Interviewer: The target is a SUKH-3 domain-containing protein from Clostridiaceae.

Target sequence: MNIPNKVIECLTKSGWYSSRNIDISNYEEAYKSEGYKISETIIEFLKKFGGLDIIIPAFRRPECTDKVYIDPIRAINGIYRGNVLEYEERVGKSVVVIGETQNEQLVLIMDENGEVYAAFDNYLAKLGNNIYEALDTFCESKQPIEM

Starting minibinder: MTKEERRRLLKELSAASIAVAREGDEEAFEEVKRYVKELFGVDDFELRKDEDGIPFIVDKNGQLFFDAYFFR

Predicted complex (target, then binder):
């Protein structure tokens, strides 16, 4: 899979590197405490991307900037589990929250297969089949699949 | 501030922003300023609208921190 140059640039600026592998025991504890179940795919994602603050063009507003925090604890604290269960039903798969935008308006969620979605209130859209595609949706201002 | 109170304030901000964007409602703009201050602690912001009339709010550097799009 080719990762777009714009995505590589925003990741590198955030401090990401290909062999990144952080301790995620605090994330795992927070998920368990809140009743989330995480797949192996989600675990591997968090080891590589957890804790990053990624500057991107704002969602649907390419002339503006925003920031994505990959931070399960912050995301868990920003939304009730019950609201996430409603998104889970619409996705049709088990999901967890993985992050949010800087203004805390959009939550980022990931399903058991690593597919990424953006949500707020009744709004739900698929951003990509993995984190790289989701970041590219921001970087290239692509139309997401609204659900 | 609780999650429920934050959600309510965001809905109020959306409604006030729409009133400004569609009708130029000066009283609604005072509410926008109050809600932005309460939610984000910001006094210096710009309320814009897109071609569909949907309001959004940026800081002086162009960073987005509110978008009424998501309340549709």
């Amino acid at each position: 899979m080719n990762i777009p140059n714009k995505v590589i640039e925003c990741l590198t600026k955030s401090g990401w590197y290909s062999s990144r592998n952080i301790d995620i025991s605090n994330y795992e504890e927070a998920y368990k405490s809140e009743g989330y179940k995480i797949s192996e795919t989600i675990i591997e994602f968090l080891k590589k991307f957890g804790g990053l603050d990624i500057i991107i063009p704002a969602f649907r507003r390419p002339e503006c900037t925003d920031k994505v925090y990959i931070d399960p604890i912050r995301a868990i604290n920003g939304i009730y589990r019950g609201n996430v269960l409603e998104y889970e039903e619409r996705v049709g798969k088990s999901v967890v929250v993985i992050g949010e935008t800087q203004n805390e308006q959009l939550v980022l969620i990931m399903d058991e297969n690593g597919e990424v979605y953006a949500a707020f209130d009744n709004y739900l859209a698929k951003l990509g089949n993995n984190i790289y595609e989701a970041l590219d949706t921001f970087c290239e201002s692509k139309q997401p699949i609204e659900m | 501030m609780t999650k429920e109170e934050r959600r309510r304030l965001l809905k109020e901000l959306s409604a006030a922003s729409i009133a400004v964007a569609r009708e130029g409602d000066e009283e609604a703009f005072e509410e926008v300023k109050r809600y932005v201050k309460e939610l984000f602690g910001v006094d210096d912001f710009e309320l814009r609208k897109d071609e569909d009339g949907i309001p959004f709010i940026v800081d002086k550097n162009g960073q987005l921190f509110f978008d009424a799009y998501f309340f549709r």

Designer: Nothing here has been made or measured; structures and binding outcomes are all predictions.

Interviewer: True or false: mutating binder arginine 48 to lysine costs predicted binding.

Designer: False; it is retained. This second-sheet-edge position aside, the reason seems simple: arginine only grazes target Glu63 and Cys64, and lysine makes no lasting contact. The start remains the current lead.

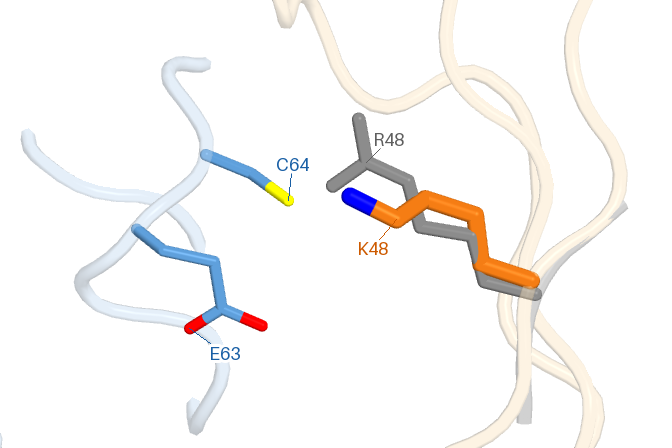
Arginine 48 to lysine near target Glu63 and Cys64, with the old side chain gray, the new orange and target residues blue. The close-ups each come from a single predicted structure, whose polar contacts are dashed; the text counts only contacts that most of the models share.

Interviewer: What is the predicted effect of phenylalanine 71 to leucine?

Designer: None. Both rest against target Phe120 from the binder's last loop, so a ring seems unnecessary. Ties like this are not carried forward.

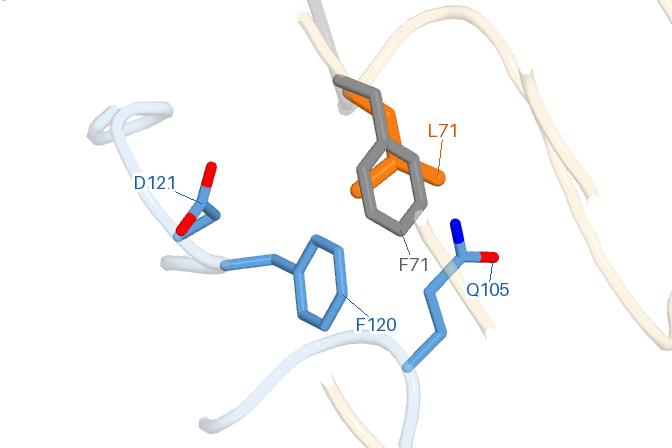
Phenylalanine 71 to leucine beside target Phe120.

Interviewer: Better, worse or tie: arginines 6 and 7 to histidine, phenylalanine 65 to tyrosine and aspartate 67 to methionine?

Designer: Worse, as modelled. The binder's first helix loses the salt bridge from Arg6 to target Glu104, and its third strand loses the one from Asp67 to target Arg61. The pose shifts too. Lost charge pairing may be responsible, but no mutation is isolated.

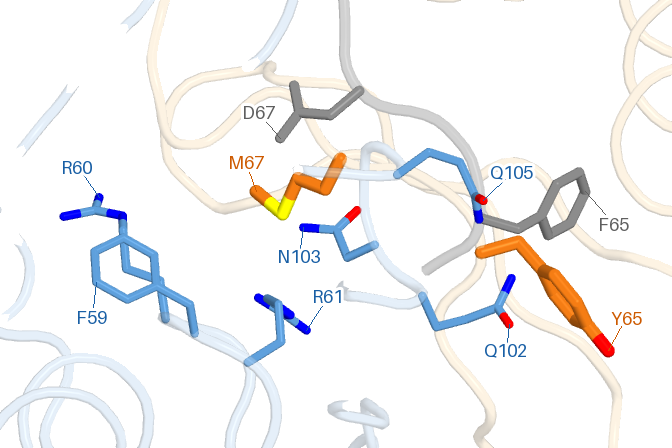
Aspartate 67 to methionine and phenylalanine 65 to tyrosine near target Arg61, Gln102 and Asn103.

Interviewer: True or false: predicted binding suffers with lysine 3 to arginine, arginine 6 to lysine, phenylalanine 66 to leucine and tyrosine 69 to glycine.

Designer: True. Binder Arg3 gains salt bridges but approaches the like charge of target Arg74, while Lys6 still pairs with target Glu104. Glycine in the last loop forfeits tyrosine's packing on target Tyr123 and its hydrogen bond to Glu146, plausibly part of the cost.

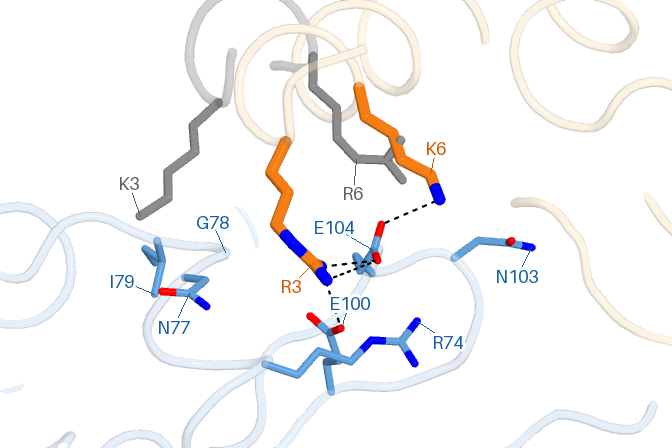
Lysine 3 to arginine and arginine 6 to lysine near target Arg74, Glu100 and Glu104.

Interviewer: A verdict on leucine 10 to isoleucine?

Designer: Unchanged, in the prediction. These similarly sized hydrophobic residues both reach target Phe120 from the first helix.

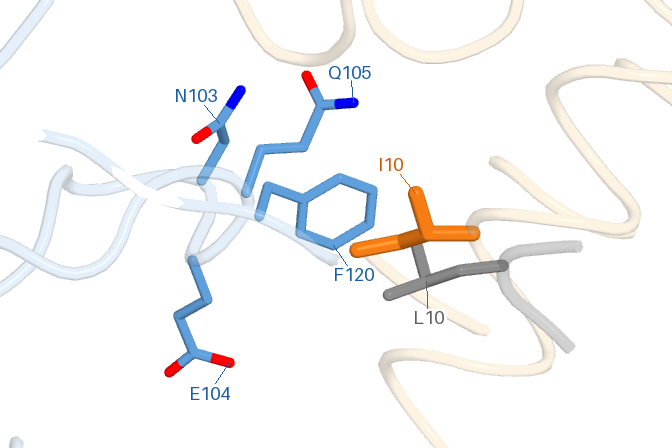
Leucine 10 to isoleucine beside target Phe120.

Interviewer: How would you tag phenylalanine 65 to asparagine?

Designer: A predicted tie. This third-strand residue bonds to target Asn103 through its backbone, which asparagine does equally well.

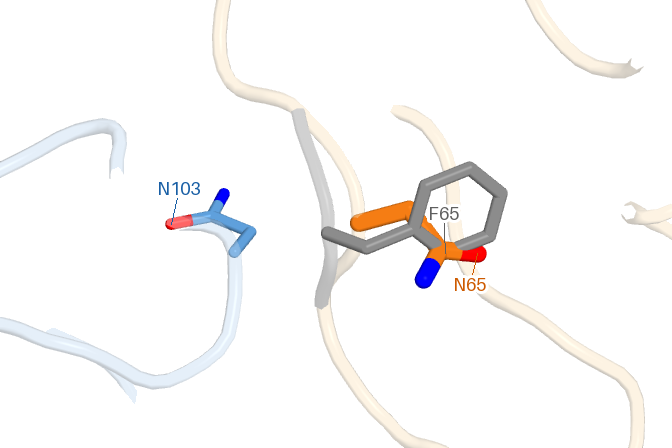
Phenylalanine 65 to asparagine beside target Asn103.

Interviewer: True or false: predicted binding drops with lysine 3 to histidine, phenylalanine 65 to tyrosine, tyrosine 69 to tryptophan and phenylalanine 71 to histidine.

Designer: False; it holds. Binder His3 still touches target Gly78 and Tyr80, and His71 meets target Phe120. Binder Trp69 loses the bond to target Glu146 but covers Phe59, Arg60 and Tyr123, suggesting that a ring matters more there than that bond.

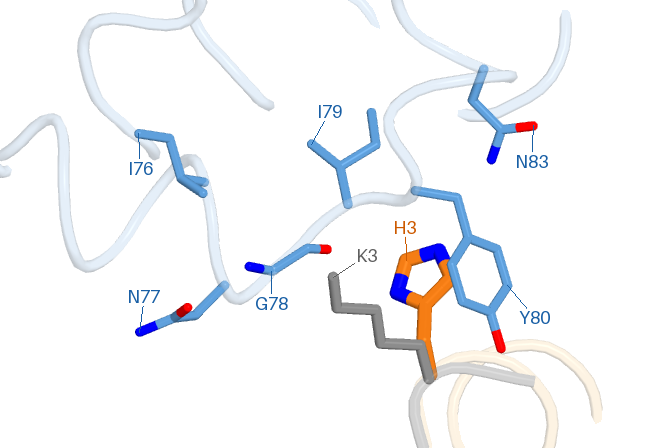
Lysine 3 to histidine near target Gly78 and Tyr80.

Interviewer: A verdict on arginine 7, phenylalanine 40 and leucine 64 all to tyrosine, plus phenylalanine 65 to leucine?

Designer: Neutral, as computed. Binder Tyr7 gains packing on target Ile79, Tyr80 and Phe120, and Tyr40 bonds to target Asn103. However, the binder loop around position 64 loses backbone pairing with target Thr65, so gains and losses may cancel.

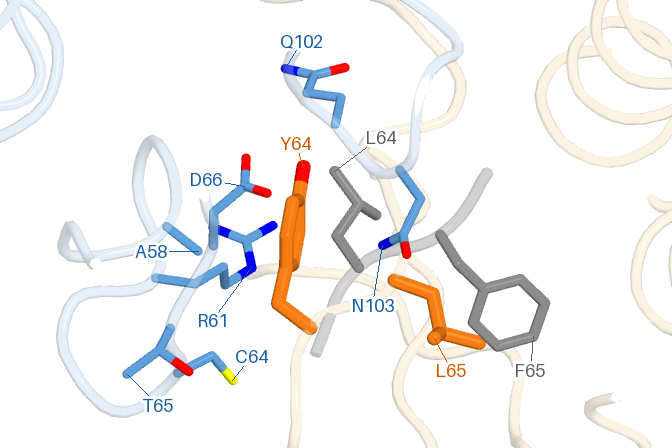
Leucine 64 to tyrosine and phenylalanine 65 to leucine near target Ala58, Cys64 and Asn103.

Interviewer: Better, worse or tie for isoleucine 54 to valine?

Designer: A modelled tie. Either second-strand side chain merely brushes target Arg61.

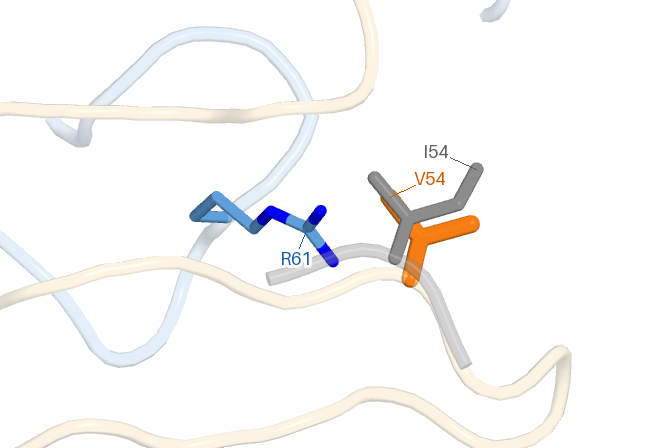
Isoleucine 54 to valine near target Arg61.

Interviewer: True or false: leucine 10 to phenylalanine with aspartate 67 to glutamate weakens predicted binding.

Designer: False; it stays level. Binder Phe10 still packs against target Phe120, adding Gln105, and the longer acid preserves the salt bridge to target Arg61. Both keep their position's chemistry.

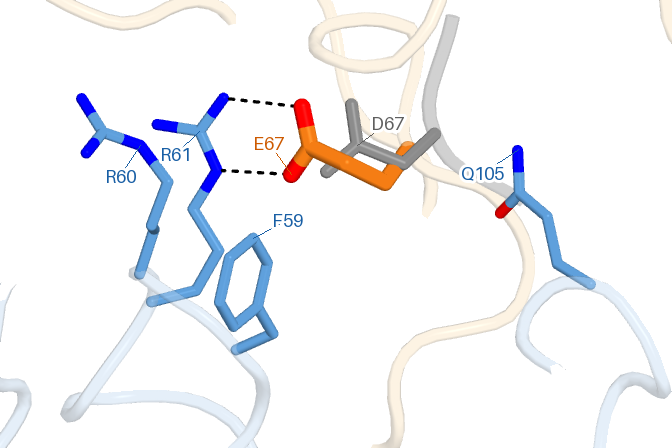
Aspartate 67 to glutamate near target Arg61 and Gln105.

Interviewer: A verdict on alanine 15 to threonine with phenylalanine 40 to tyrosine?

Designer: Improvement, by prediction, and this becomes the current lead. Binder position 15 makes no stable contact either way. In the second helix, tyrosine adds a hydroxyl and bonds to target Asn103 and Glu104, where phenylalanine had no steady partner. That may help, but the pose also shifts, and Tyr40 appeared in an earlier tie.

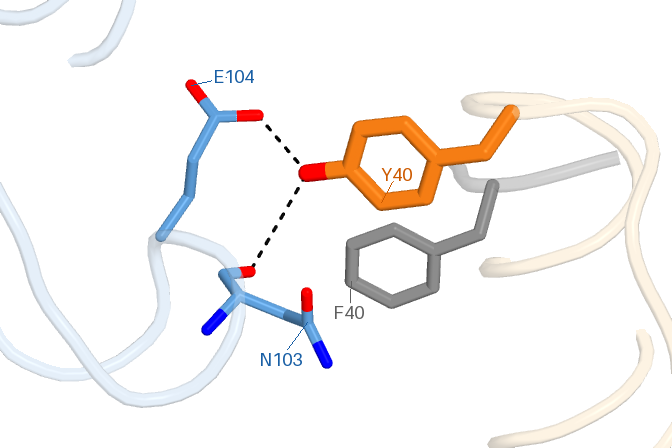
Phenylalanine 40 to tyrosine near target Asn103 and Glu104, with the old binder laid onto the new pose.

Interviewer: Your tag for proline 55 to phenylalanine with phenylalanine 70 to valine?

Designer: Worse than the current lead, as predicted. Binder position 55 hardly reaches the target either way. In the last loop, valine keeps target Phe59 and Tyr123 but loses Gln102 and Phe138. It may underfill this aromatic patch, though replacing proline could also disturb the second strand.

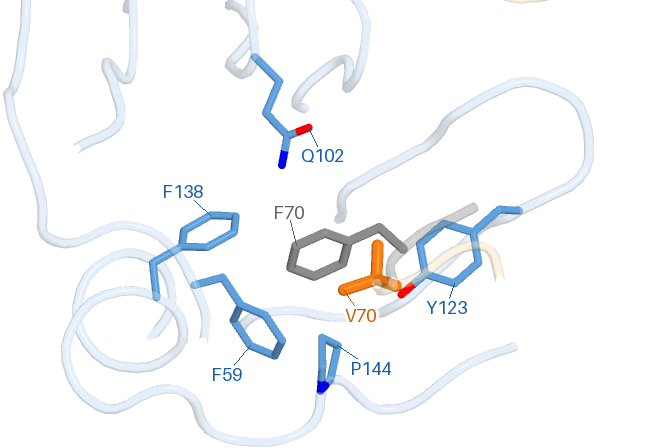
Phenylalanine 70 to valine among target Phe59, Gln102, Tyr123 and Phe138.

Interviewer: True or false: lysine 11 to alanine sacrifices predicted binding.

Designer: False; it is preserved. The first helix loses a contact with target Tyr80, apparently a dispensable one.

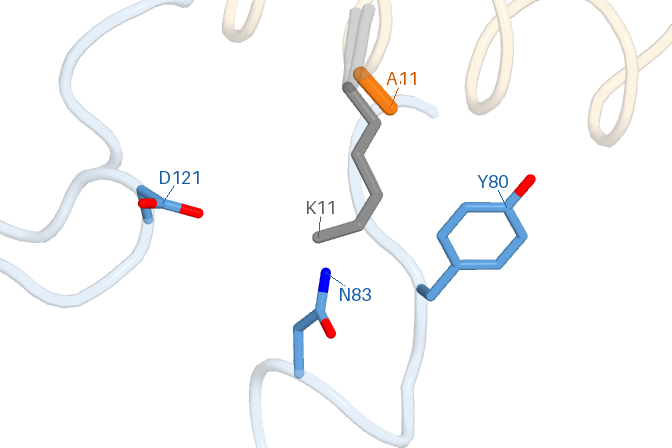
Lysine 11 to alanine near target Tyr80.

Interviewer: A verdict on serine 17 to alanine?

Designer: Decline, in the model. Removing the hydroxyl ends a hydrogen bond from the first helix to target Gln105, and neighboring contacts with target Phe120 and Asp121 go too. That bond probably steadies the helix in this pose.

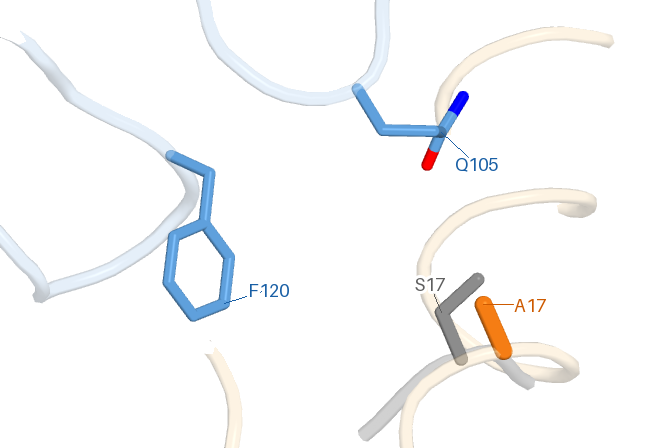
Serine 17 to alanine near target Gln105 and Phe120.

Interviewer: Better, worse or tie: phenylalanine 56 to histidine with glutamine 63 to asparagine?

Designer: Predicted worse. In the second strand, histidine still lies against target Arg61, while binder loop residue 63 trades packing on target Lys67 for a bond to Thr65. A smaller, more polar ring may suit the arginine less, but the contacts don't settle it.

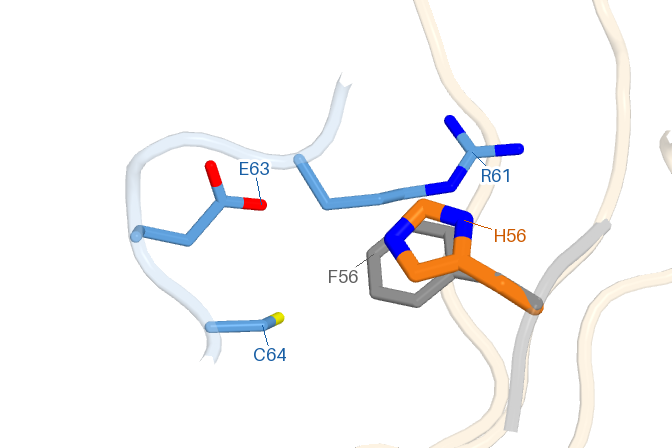
Phenylalanine 56 to histidine near target Arg61 and Cys64.

Interviewer: True or false: predicted binding falls with glutamate 4 to asparagine, glycine 62 to glutamate, phenylalanine 65 to leucine and phenylalanine 71 to valine.

Designer: False; it rises, and all four join the current lead. Binder positions 4 and 62 keep their contacts, Leu65 bonds to target Asn103 through its backbone, and Val71 touches less than phenylalanine did. The pose shifts, settling binder Lys3 onto target Gly78, Ile79 and Tyr80 and moving binder Arg6 away from target Arg74. The gain may come from that reseating.

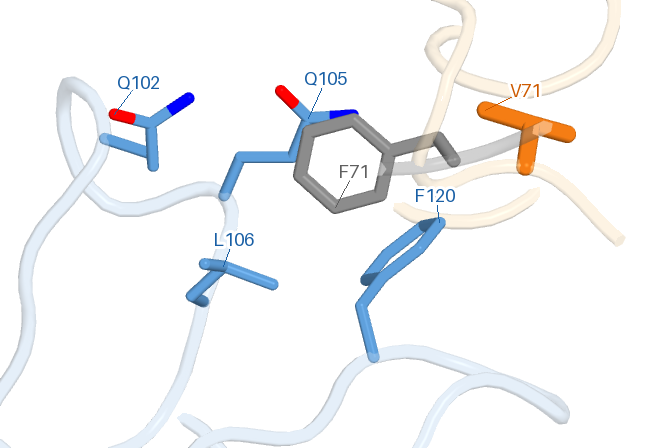
Phenylalanine 71 to valine near target Leu106 and Phe120.

Interviewer: A verdict on aspartate 50 to isoleucine, with arginine 7, leucine 64 and phenylalanine 66 all to lysine?

Designer: Collapse: predicted binding is far worse, and no reliable pose emerges. Previously, binder Asp50 in the first strand paired with target Arg60 and Arg61, Leu64 packed on target Ala58, and Phe66 on target Gln105. Removing an acid and adding lysines near those arginines could be repulsive, though that is only inference.

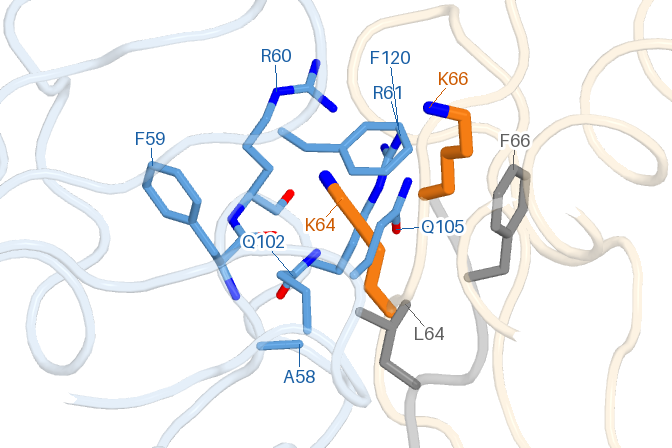
Leucine 64 and phenylalanine 66 to lysine near target Ala58, Arg61 and Gln105, with the variant laid onto the earlier pose.

Interviewer: How do you tag glutamine 63 to asparagine alone?

Designer: Better, as computed, so it enters the current lead. Both residues only skim target Thr65, but binder Phe56 now packs on target Cys64 and binder Asp67 bonds to target Gln102. The shorter side chain may help indirectly through the loop's shape. Its earlier loss came with His56 and on a different background.

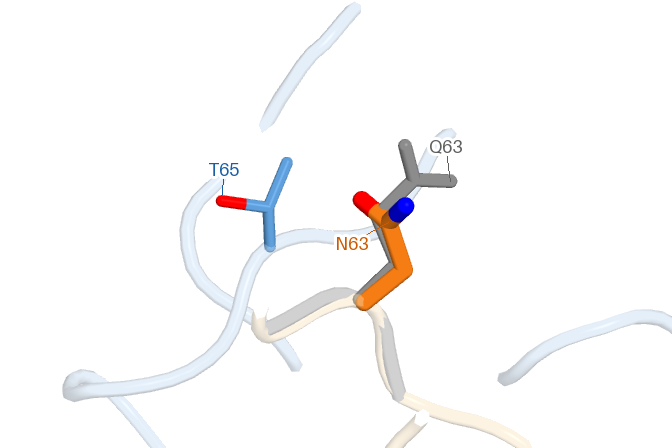
Glutamine 63 to asparagine beside target Thr65.

Interviewer: True or false: arginine 6 to isoleucine, lysine 11 to arginine, aspartate 50 to isoleucine and valine 58 to methionine cost predicted binding.

Designer: True, and heavily. Binder Arg11 and Met58 keep their partners, target Asp121 and Cys64. But binder Ile6 loses the bond to target Glu104's backbone, and Ile50 cannot form the salt bridge to target Arg61. Both large losses include Ile50, making it a suspect, although it is never tried alone.

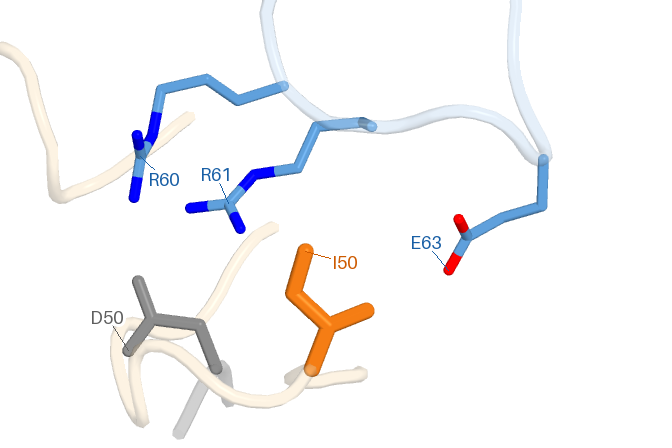
Aspartate 50 to isoleucine near target Arg60 and Arg61.

Interviewer: Which design comes out best overall?

Designer: The current lead, carrying Asn4, Thr15, Tyr40, Glu62, Asn63, Leu65 and Val71. It is predicted to bind far better than the start, with a confidently modelled interface.

Final sequence: MTKNERRRLLKELSTASIAVAREGDEEAFEEVKRYVKELYGVDDFELRKDEDGIPFIVDKNENLLFDAYFVR

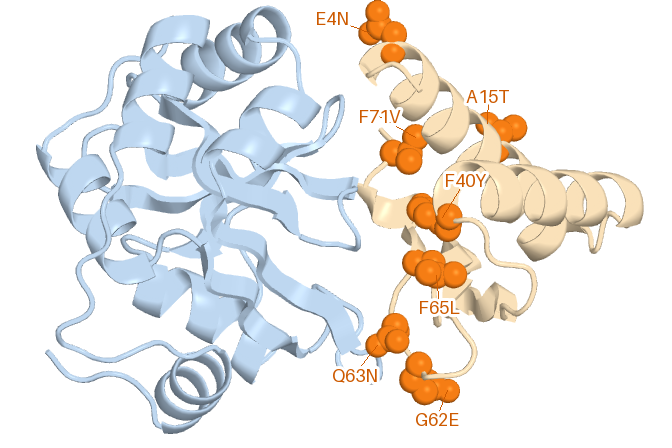
The final complex, with the target pale blue, the binder pale orange and side chains that differ from the start as orange spheres.

Interviewer: What does this target want from a binder?

Designer: The predictions favor acids at binder positions 50 and 67, facing target Arg61, with Phe56 packed alongside. They favor large aromatics at binder 69 and 70, over target Tyr123 and its neighbors, and a hydrophobic residue at 10 against target Phe120. Binder positions 62, 64 and 65 bond to target Thr65 and Asn103 through their backbones, and the loop does better with asparagine at 63.

In the binder's first helix, Lys3 rests on target Gly78 to Tyr80, and position 6 appears to want a long basic side chain near target Glu104. Serine at binder 17 is worth keeping, though its bond is seen in an earlier pose. Binder positions 48, 54, 65 and 71 are tolerant.

The predictions argue against removing the acids, adding positive charge near the target's arginines, or shrinking the aromatics at 69 and 70, though these warnings rest on mutations made in groups.